Q: The target is an anti-sigma factor antagonist from Thiorhodovibrio: MMPSNGQHLDRNTNSMDILVEKQSDALVFVIKGRLDGSTAPRLQEQLISQLAAAPVVILDCAALDYISSAGLRVLLLATKECKKAKRPFGICNLQNEVQEVFKMSGFSSIIGIFDSREQALEKLVPPA

The starting binder is a nanobody: EVQLVESGGGLVQPGGSLRLSCTTSTSVSSLYFVGWYRQAPGKQRELVASILSDGKTGYADSMKGRFTISRDNARNTVFLEMNNLTTEDTAVYYCNALDDSSDDYVPDYWGQGTQVTVSS

Backbone model:
């Protein structure tokens, strides 16, 4: 029985990594790489499946290098779903190029954007 | 699905001007935003100008006031006026839109674009 050729990858099929961390009462999604049409479905699936279980949701974008319109659409969906569920949602650590896209797309008026994860936690997580 | 067609590119000398057009298959004012992007050889596509559904505009800092985005809702067209062009503006220019009416997974679609070449 021969192994699948899918195990024989010399192409870069993983242009985005997602790490999920719990910090305080927040679920923090650490995004590395590119959020575009080939990677956006993975982020959407992870966010939507965990929204009901997380009191506060934060995207840490320190290692996010690129975002496309498909990526922005996922963030719009996440914003809408968090608002419906009354769960605060914010984004932190945007790199300059990505932050410029957020400004140009009007996202800074609809999503809480913070300079650091610490600031996002302080603002979004209620005091104990 | 929103379809967009770019036109208006060409060869221009440094210091020259061009006006690009992007015609959409749906009402431009109903789209969350329309953006003009460019891709030079070997570079990633970058957003250079945008216009939101409410008419607000945005520009990448690198454009330094040389580009103007506008729209004609009656013709479903978004324009990019580019002035004081330099060889560094040579790229394929694309328009793309964010349509927030669907929750479905949508891959990025990039048509052929319109080539702008700035050369003496």
């Amino acid at each position: 029985m021969m192994p699948s050729n899918g195990q024989h990858l010399d192409r870069n099929t993983n242009s985005m990594d997602i790490l999920v961390e719990k910090q305080s009462d927040a679920l923090v999604f650490v995004i590395k790489g590119r959020l575009d049409g080939s990677t956006a479905p993975r982020l959407q699936e992870q966010l939507i499946s965990q929204l009901a279980a997380a009191p506060v949701v934060i995207l840490d974008c320190a290692a996010l290098d690129y975002i496309s319109s498909a990526g922005l659409r996922v963030l719009l969906l996440a914003t809408k779903e968090c608002k419906k569920a009354k769960r605060p949602f914010g984004i932190c650590n945007l790199q300059n190029e990505v932050q410029e896209v957020f400004k140009m797309s009007g996202f800074s008026s609809i999503i809480g954007i913070f300079d650091s994860r610490e600031q996002a936690l302080e603002k979004l997580v209620p005091p104990a | 699905e929103v379809q967009l067609v770019e036109s208006g590119g060409g060869l221009v000398q440094p210091g020259g001007s061009l006006r690009l057009s992007c015609t959409t298959s749906t009402s431009v004012s109903s789209l969350y935003f329309v953006g003009w992007y460019r891709q030079a050889p070997g570079k990633q596509r970058e957003l250079v100008a945008s216009i939101l559904s409410d008419g607000k505009t945005g520009y990448a800092d690198s454009m330094k006031g040389r580009f103007t985005i506008s729209r004609d809702n009656a013709r479903n067209t978004v324009f990019l006026e580019m002035n004081n062009l330099t060889t560094e503006d040579t790229a394929v220019y694309y328009c793309n839109a964010l349509d927030d009416s669907s929750d479905d997974y949508v891959p990025d679609y990039w048509g052929q674009g319109t080539q702008v070449t700035v050369s003496s």

Where do they meet?

A: Mostly on target helices, which present greasy L72, L76, L77, M104 and F107, polar S69 and S105, and positively charged R73, K80 and K84. Numbering runs sequentially along each chain, without an antibody scheme. Every structure and every verdict on binding here is computed, not measured.

Q: With the starting binder as the template, what about N96K and Y105F in CDR3?

A: N96 hydrogen-bonds to target S69, and Y105 rests against target P41. Predicted binding is greatly reduced. The mutant cannot be placed reliably, and neither mutation can be blamed alone.

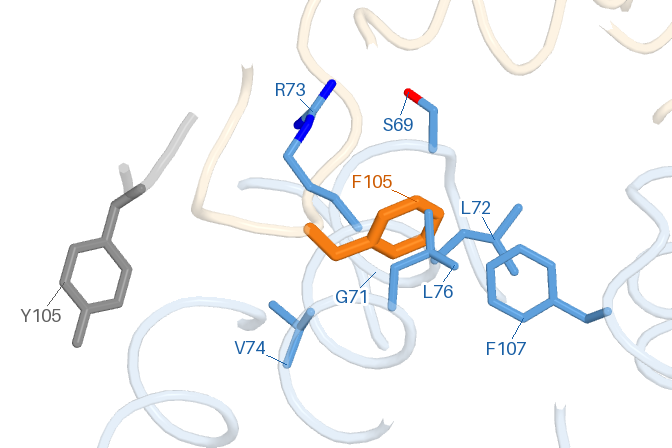
Y105F overlaid on the template's pose near target L72, R73 and L76, with the old side chain gray, the new one orange and target residues blue. Dashes in these pictures mark polar contacts in a single prediction; the description keeps to bonds found in a majority of the models.

Q: And N96I alone?

A: This removes the side chain's hydrogen bond to target S69, and is predicted to be very harmful. Isoleucine still touches S69, and binder D104 gains a backbone hydrogen bond to target R73, but a greasy contact seems a poor substitute for the amide.

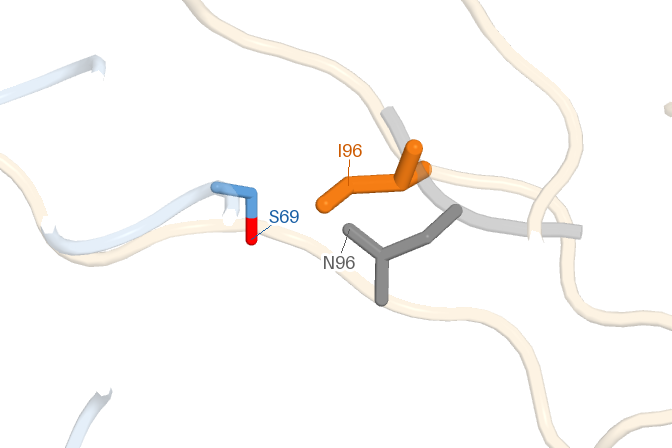
N96I beside target S69.

Q: What does D100S do in the same loop?

A: D100 only grazes target L76 and K80. The mutant is far less likely to bind, by the model. Serine makes no lasting contact, while binder L98 gains one with target R73. These changes do not explain so large a loss.

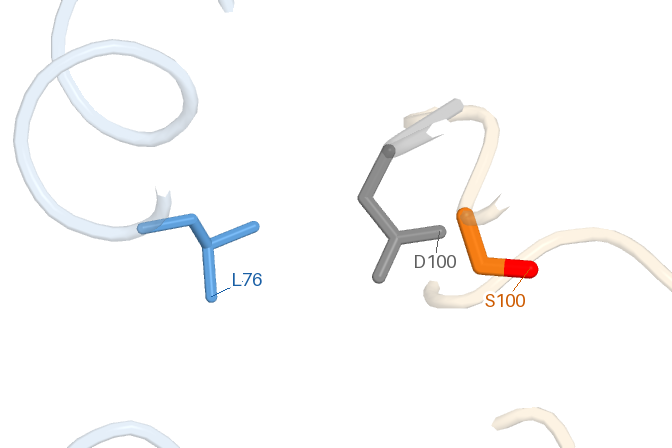
D100S near target L76.

Q: Suppose S50E in CDR2 is paired with D103N in CDR3?

A: S50 lies against target M104 and hydrogen-bonds to its backbone. D103 touches target L77 and forms a salt bridge with K80, close to the like-charged E81. Predicted binding falls sharply, with no dependable pose. Crowding at M104 or loss of the salt bridge could be responsible.

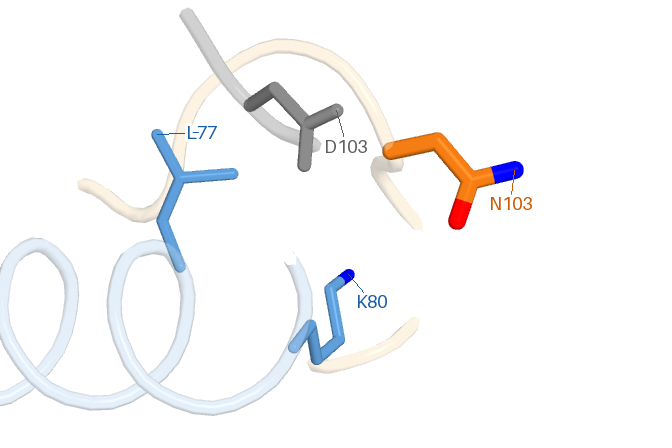
D103N overlaid on the template's pose, with target L77 and K80.

Q: How does L52M fare?

A: In CDR2, L52 leans on target S105. The mutation is predicted to be harmful. Methionine reaches target S105 and G106, and binder L98 and D100 pick up target R73 and L76, respectively. The added contacts leave the decline unexplained.

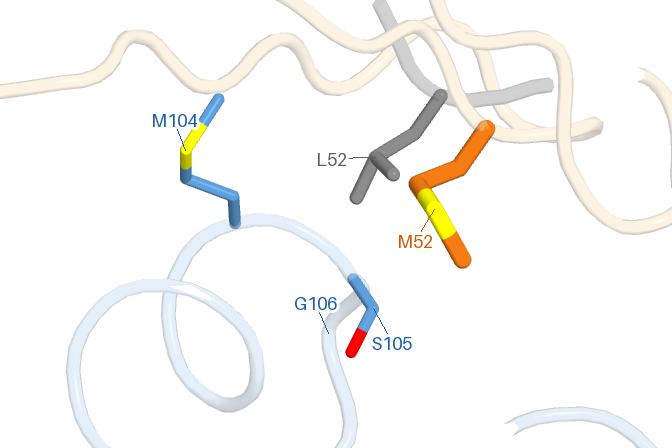
L52M beside target M104, S105 and G106.

Q: What about F33Y with S50Y?

A: F33, in CDR1, contacts target L72 and S105, while S50 bonds to the backbone of target M104. By the model, binding becomes much less likely, and no reliable arrangement emerges. Tyrosine may be too bulky at position 50, though the pair does not isolate that effect.

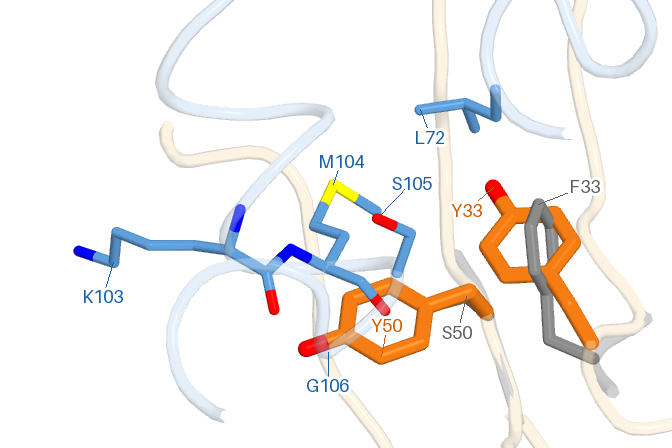
F33Y and S50Y overlaid on the template's pose, near target L72, M104 and S105.

Q: And S50G?

A: This deletes the hydroxyl that bonds to target M104. Predicted binding is reduced. Glycine hardly reaches M104, although binder F33 and A60 now touch it, and binder L52 shifts from target S105 to G106. The rearrangement apparently cannot repay the lost hydrogen bond.

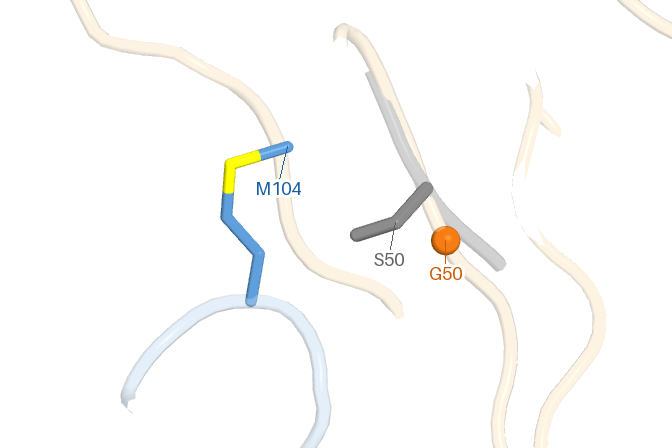
S50G beside target M104.

Q: What happens with D108E in CDR3?

A: D108 hydrogen-bonds to target S68 and S69 and the backbones of G37 and A70. Predicted binding is improved, and this mutant becomes the template. Glutamate keeps the bonds to S69 and A70 and also lies against S69. Binder Y37 and L98 gain target S69 and R73, respectively, while binder Y32 loses target F107. The longer side chain may let the nanobody settle differently while keeping its charge.

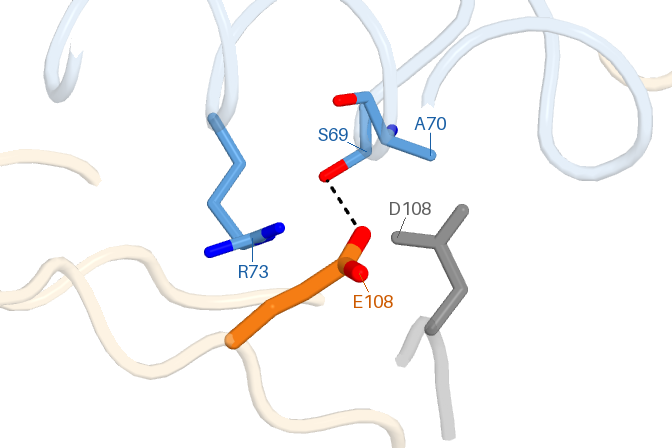
D108E with target S69, A70 and R73, the earlier binder overlaid on the new pose.

Q: On that template, what about N96D?

A: N96 still hydrogen-bonds to target S69. The mutation is predicted to be very harmful. Aspartate keeps the bond, but binder Y37 loses its contact with S69. Since isoleucine also fares poorly, this position probably prefers a side chain that is both polar and neutral.

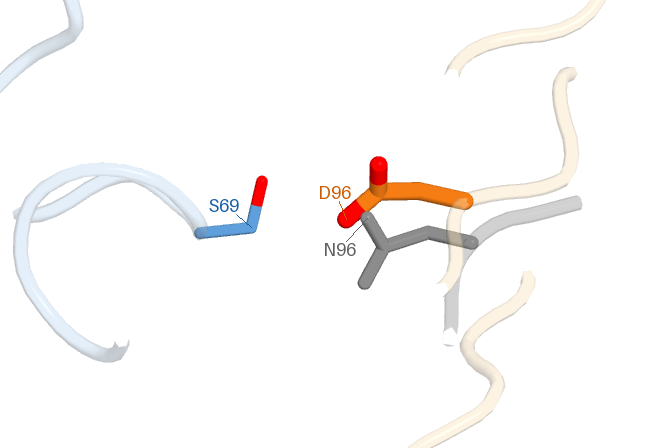
N96D beside target S69.

Q: And S102N with D103S?

A: In this template, these CDR3 residues hydrogen-bond through their backbones to target K80 and K84, respectively. Predicted binding is essentially unchanged, so the template stays. Both bonds persist, presumably because they need no particular side chain.

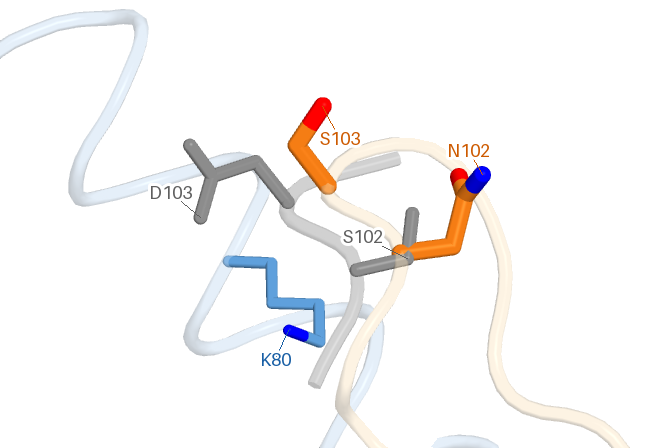
S102N and D103S near target K80.

Q: What does Y32T do in CDR1?

A: Y32 rests on target L76 and hydrogen-bonds to the backbone of target S105. The mutant is much less likely to bind, by the model. Threonine holds no stable contact, and contacts shift around binder F33, L47, S50, L52 and D61. It is probably too short to replace the ring and its hydroxyl.

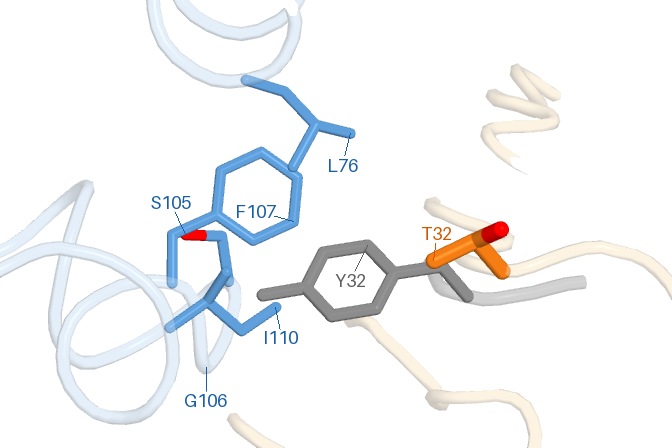
Y32T with target L76, S105, F107 and I110.

Q: How about L98F and D104N in CDR3?

A: L98 touches target R73, and D104 forms a salt bridge with target K84. Predicted binding drops steeply. Phenylalanine spreads across target S69, L72, R73, L76 and F107, while asparagine merely skims L77 and E81. Binder Y32 also loses its hydrogen bond to target S105. The lost polar interactions may outweigh the added packing, but either mutation could be the cause.

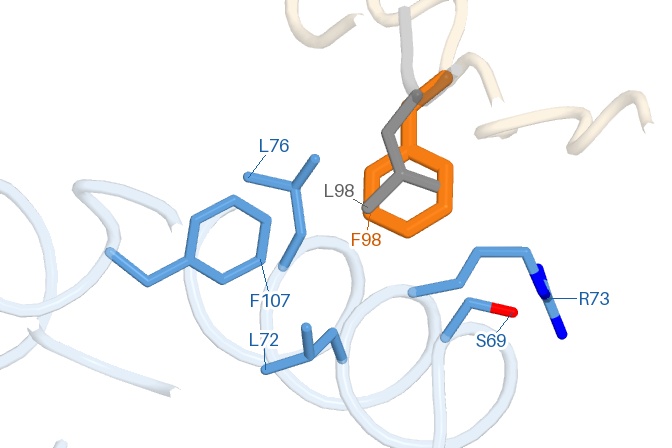
L98F among target S69, L72, R73, L76 and F107.

Q: What about D103P?

A: D103 bonds through its backbone to target K84. The mutation is predicted to be harmless, but is not carried forward. Proline only brushes target K80 and K84, which suggests that this bond is dispensable.

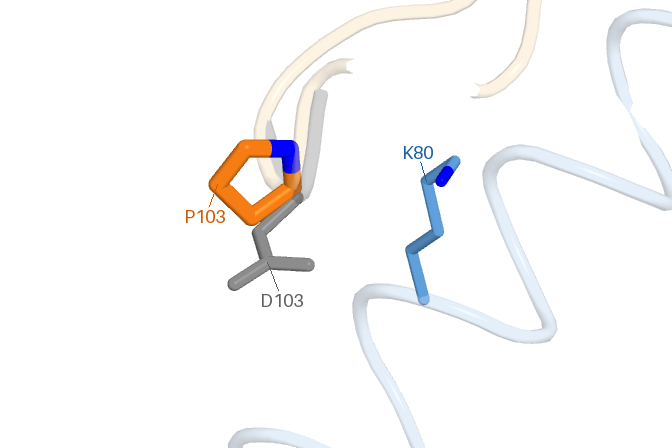
D103P near target K80.

Q: And Y105F by itself?

A: Y105 has just a glancing contact with target L77. Predicted binding stays about level, and the template is retained. Phenylalanine touches L77 just as lightly, so the hydroxyl seems unimportant in this template.

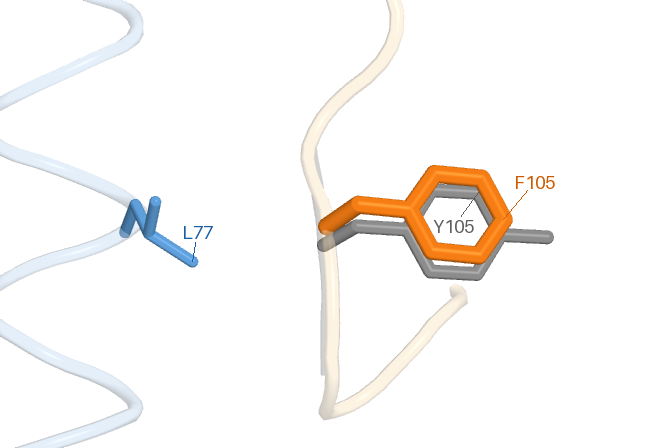
Y105F near target L77.

Q: What comes of F33L with D100Y?

A: F33 now contacts target S105, and the backbone of D100 bonds to target K80. The pair is predicted to be harmful. Both interactions survive, and tyrosine adds packing against target L76, K80 and I110. However, binder Y32 trades target L76 for I110, and hydrogen bonds vanish from binder N96 to target S69 and binder E108 to target A70. The new ring may displace Y32, though F33L could also contribute.

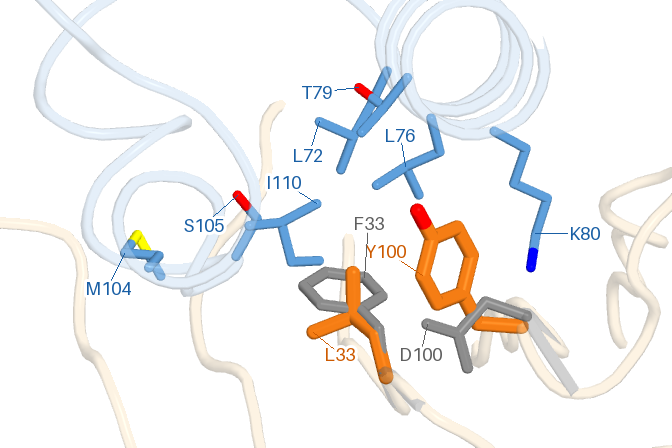
F33L and D100Y with target L76, K80, S105 and I110.

Q: And F33M with D103E?

A: F33 meets target S105, and D103 has its backbone bond to target K84. This mutant is more likely to bind, by the model, and becomes the template. Both contacts remain, while binder Y32 gains target F107 and binder E108 gains target R73. That packing may offset the lost hydrogen bonds from N96 to target S69 and E108 to target A70. Neither mutation can take the credit alone.

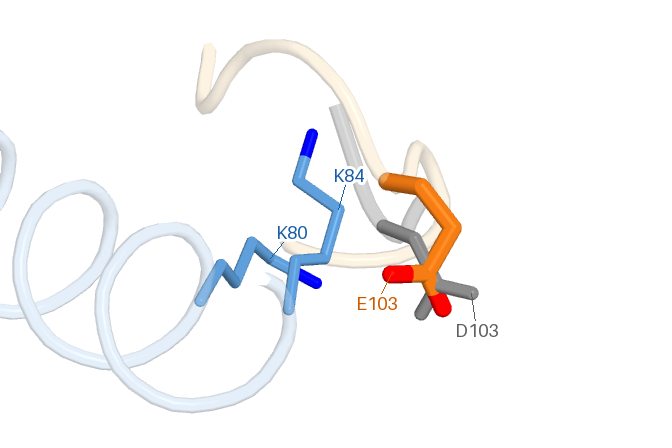
D103E near target K80 and K84.

Q: What about D100A with Y105E?

A: D100 uses its backbone to bond to target K80, and Y105 grazes target L77. Predicted binding is about the same, so neither mutation is kept. Alanine preserves the bond, and glutamate lightly touches L77 and K80. Neither original side chain appears essential here.

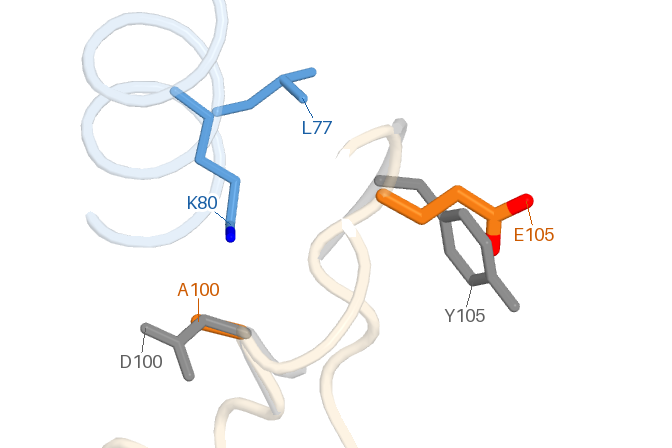
D100A and Y105E near target L77 and K80.

Q: And V106W with E108W?

A: In CDR3, V106 nestles among target R73, L76, L77 and K80, with a backbone hydrogen bond to R73. E108 bonds to target S69 and lies against S69 and R73. Predicted binding is severely reduced, with no trustworthy placement. Two large rings probably overfill this closely fitted region, though their effects cannot be separated.

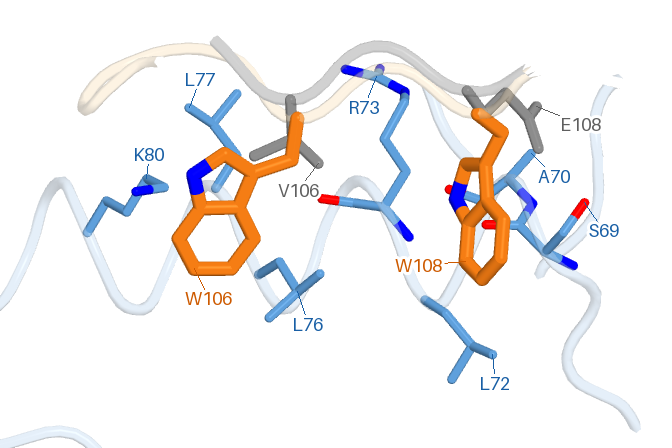
V106W and E108W overlaid on the template's pose, with target S69, R73, L76, L77 and K80.

Q: Which design is best overall?

A: The one carrying F33M, D103E and E108 from the earlier D108E, with predicted binding far better than at the start: EVQLVESGGGLVQPGGSLRLSCTTSTSVSSLYMVGWYRQAPGKQRELVASILSDGKTGYADSMKGRFTISRDNARNTVFLEMNNLTTEDTAVYYCNALDDSSEDYVPEYWGQGTQVTVSS

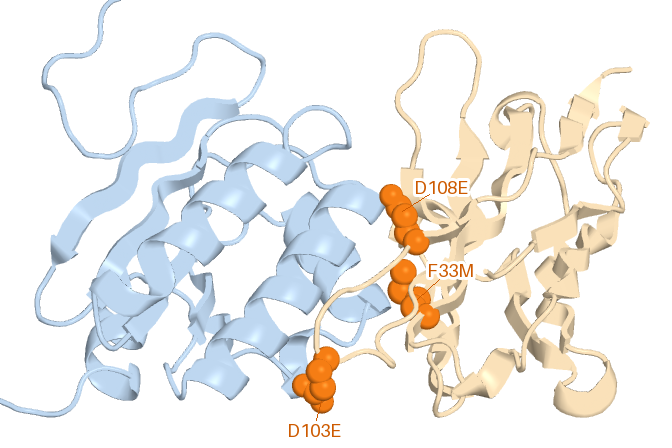
The whole final complex, with the target pale blue, the binder pale orange and side chains that differ from the start as orange spheres.

Q: What does this target want from a binder?

A: The predictions favor hydrophobic cover around target L76, supplied by the binder's aromatic Y32 and moderately sized L98 and V106. Beside target S69, they favor glutamate over aspartate at binder position 108 and neutral asparagine at 96, even though its hydrogen bond is absent from the final design. Small, polar S50 suits the backbone of target M104, binder M33 and L52 lie against target S105, and acidic binder D104 pairs with target K84.

Binder positions 102, 103 and 105 tolerate varied side chains, while 100 gives mixed results. The predictions argue against shrinking Y32, removing the S50 side chain, swapping L52 for methionine, or making position 96 charged or greasy. Large rings at 50, 98, 106 and 108 also look risky, though that evidence comes only from paired mutations.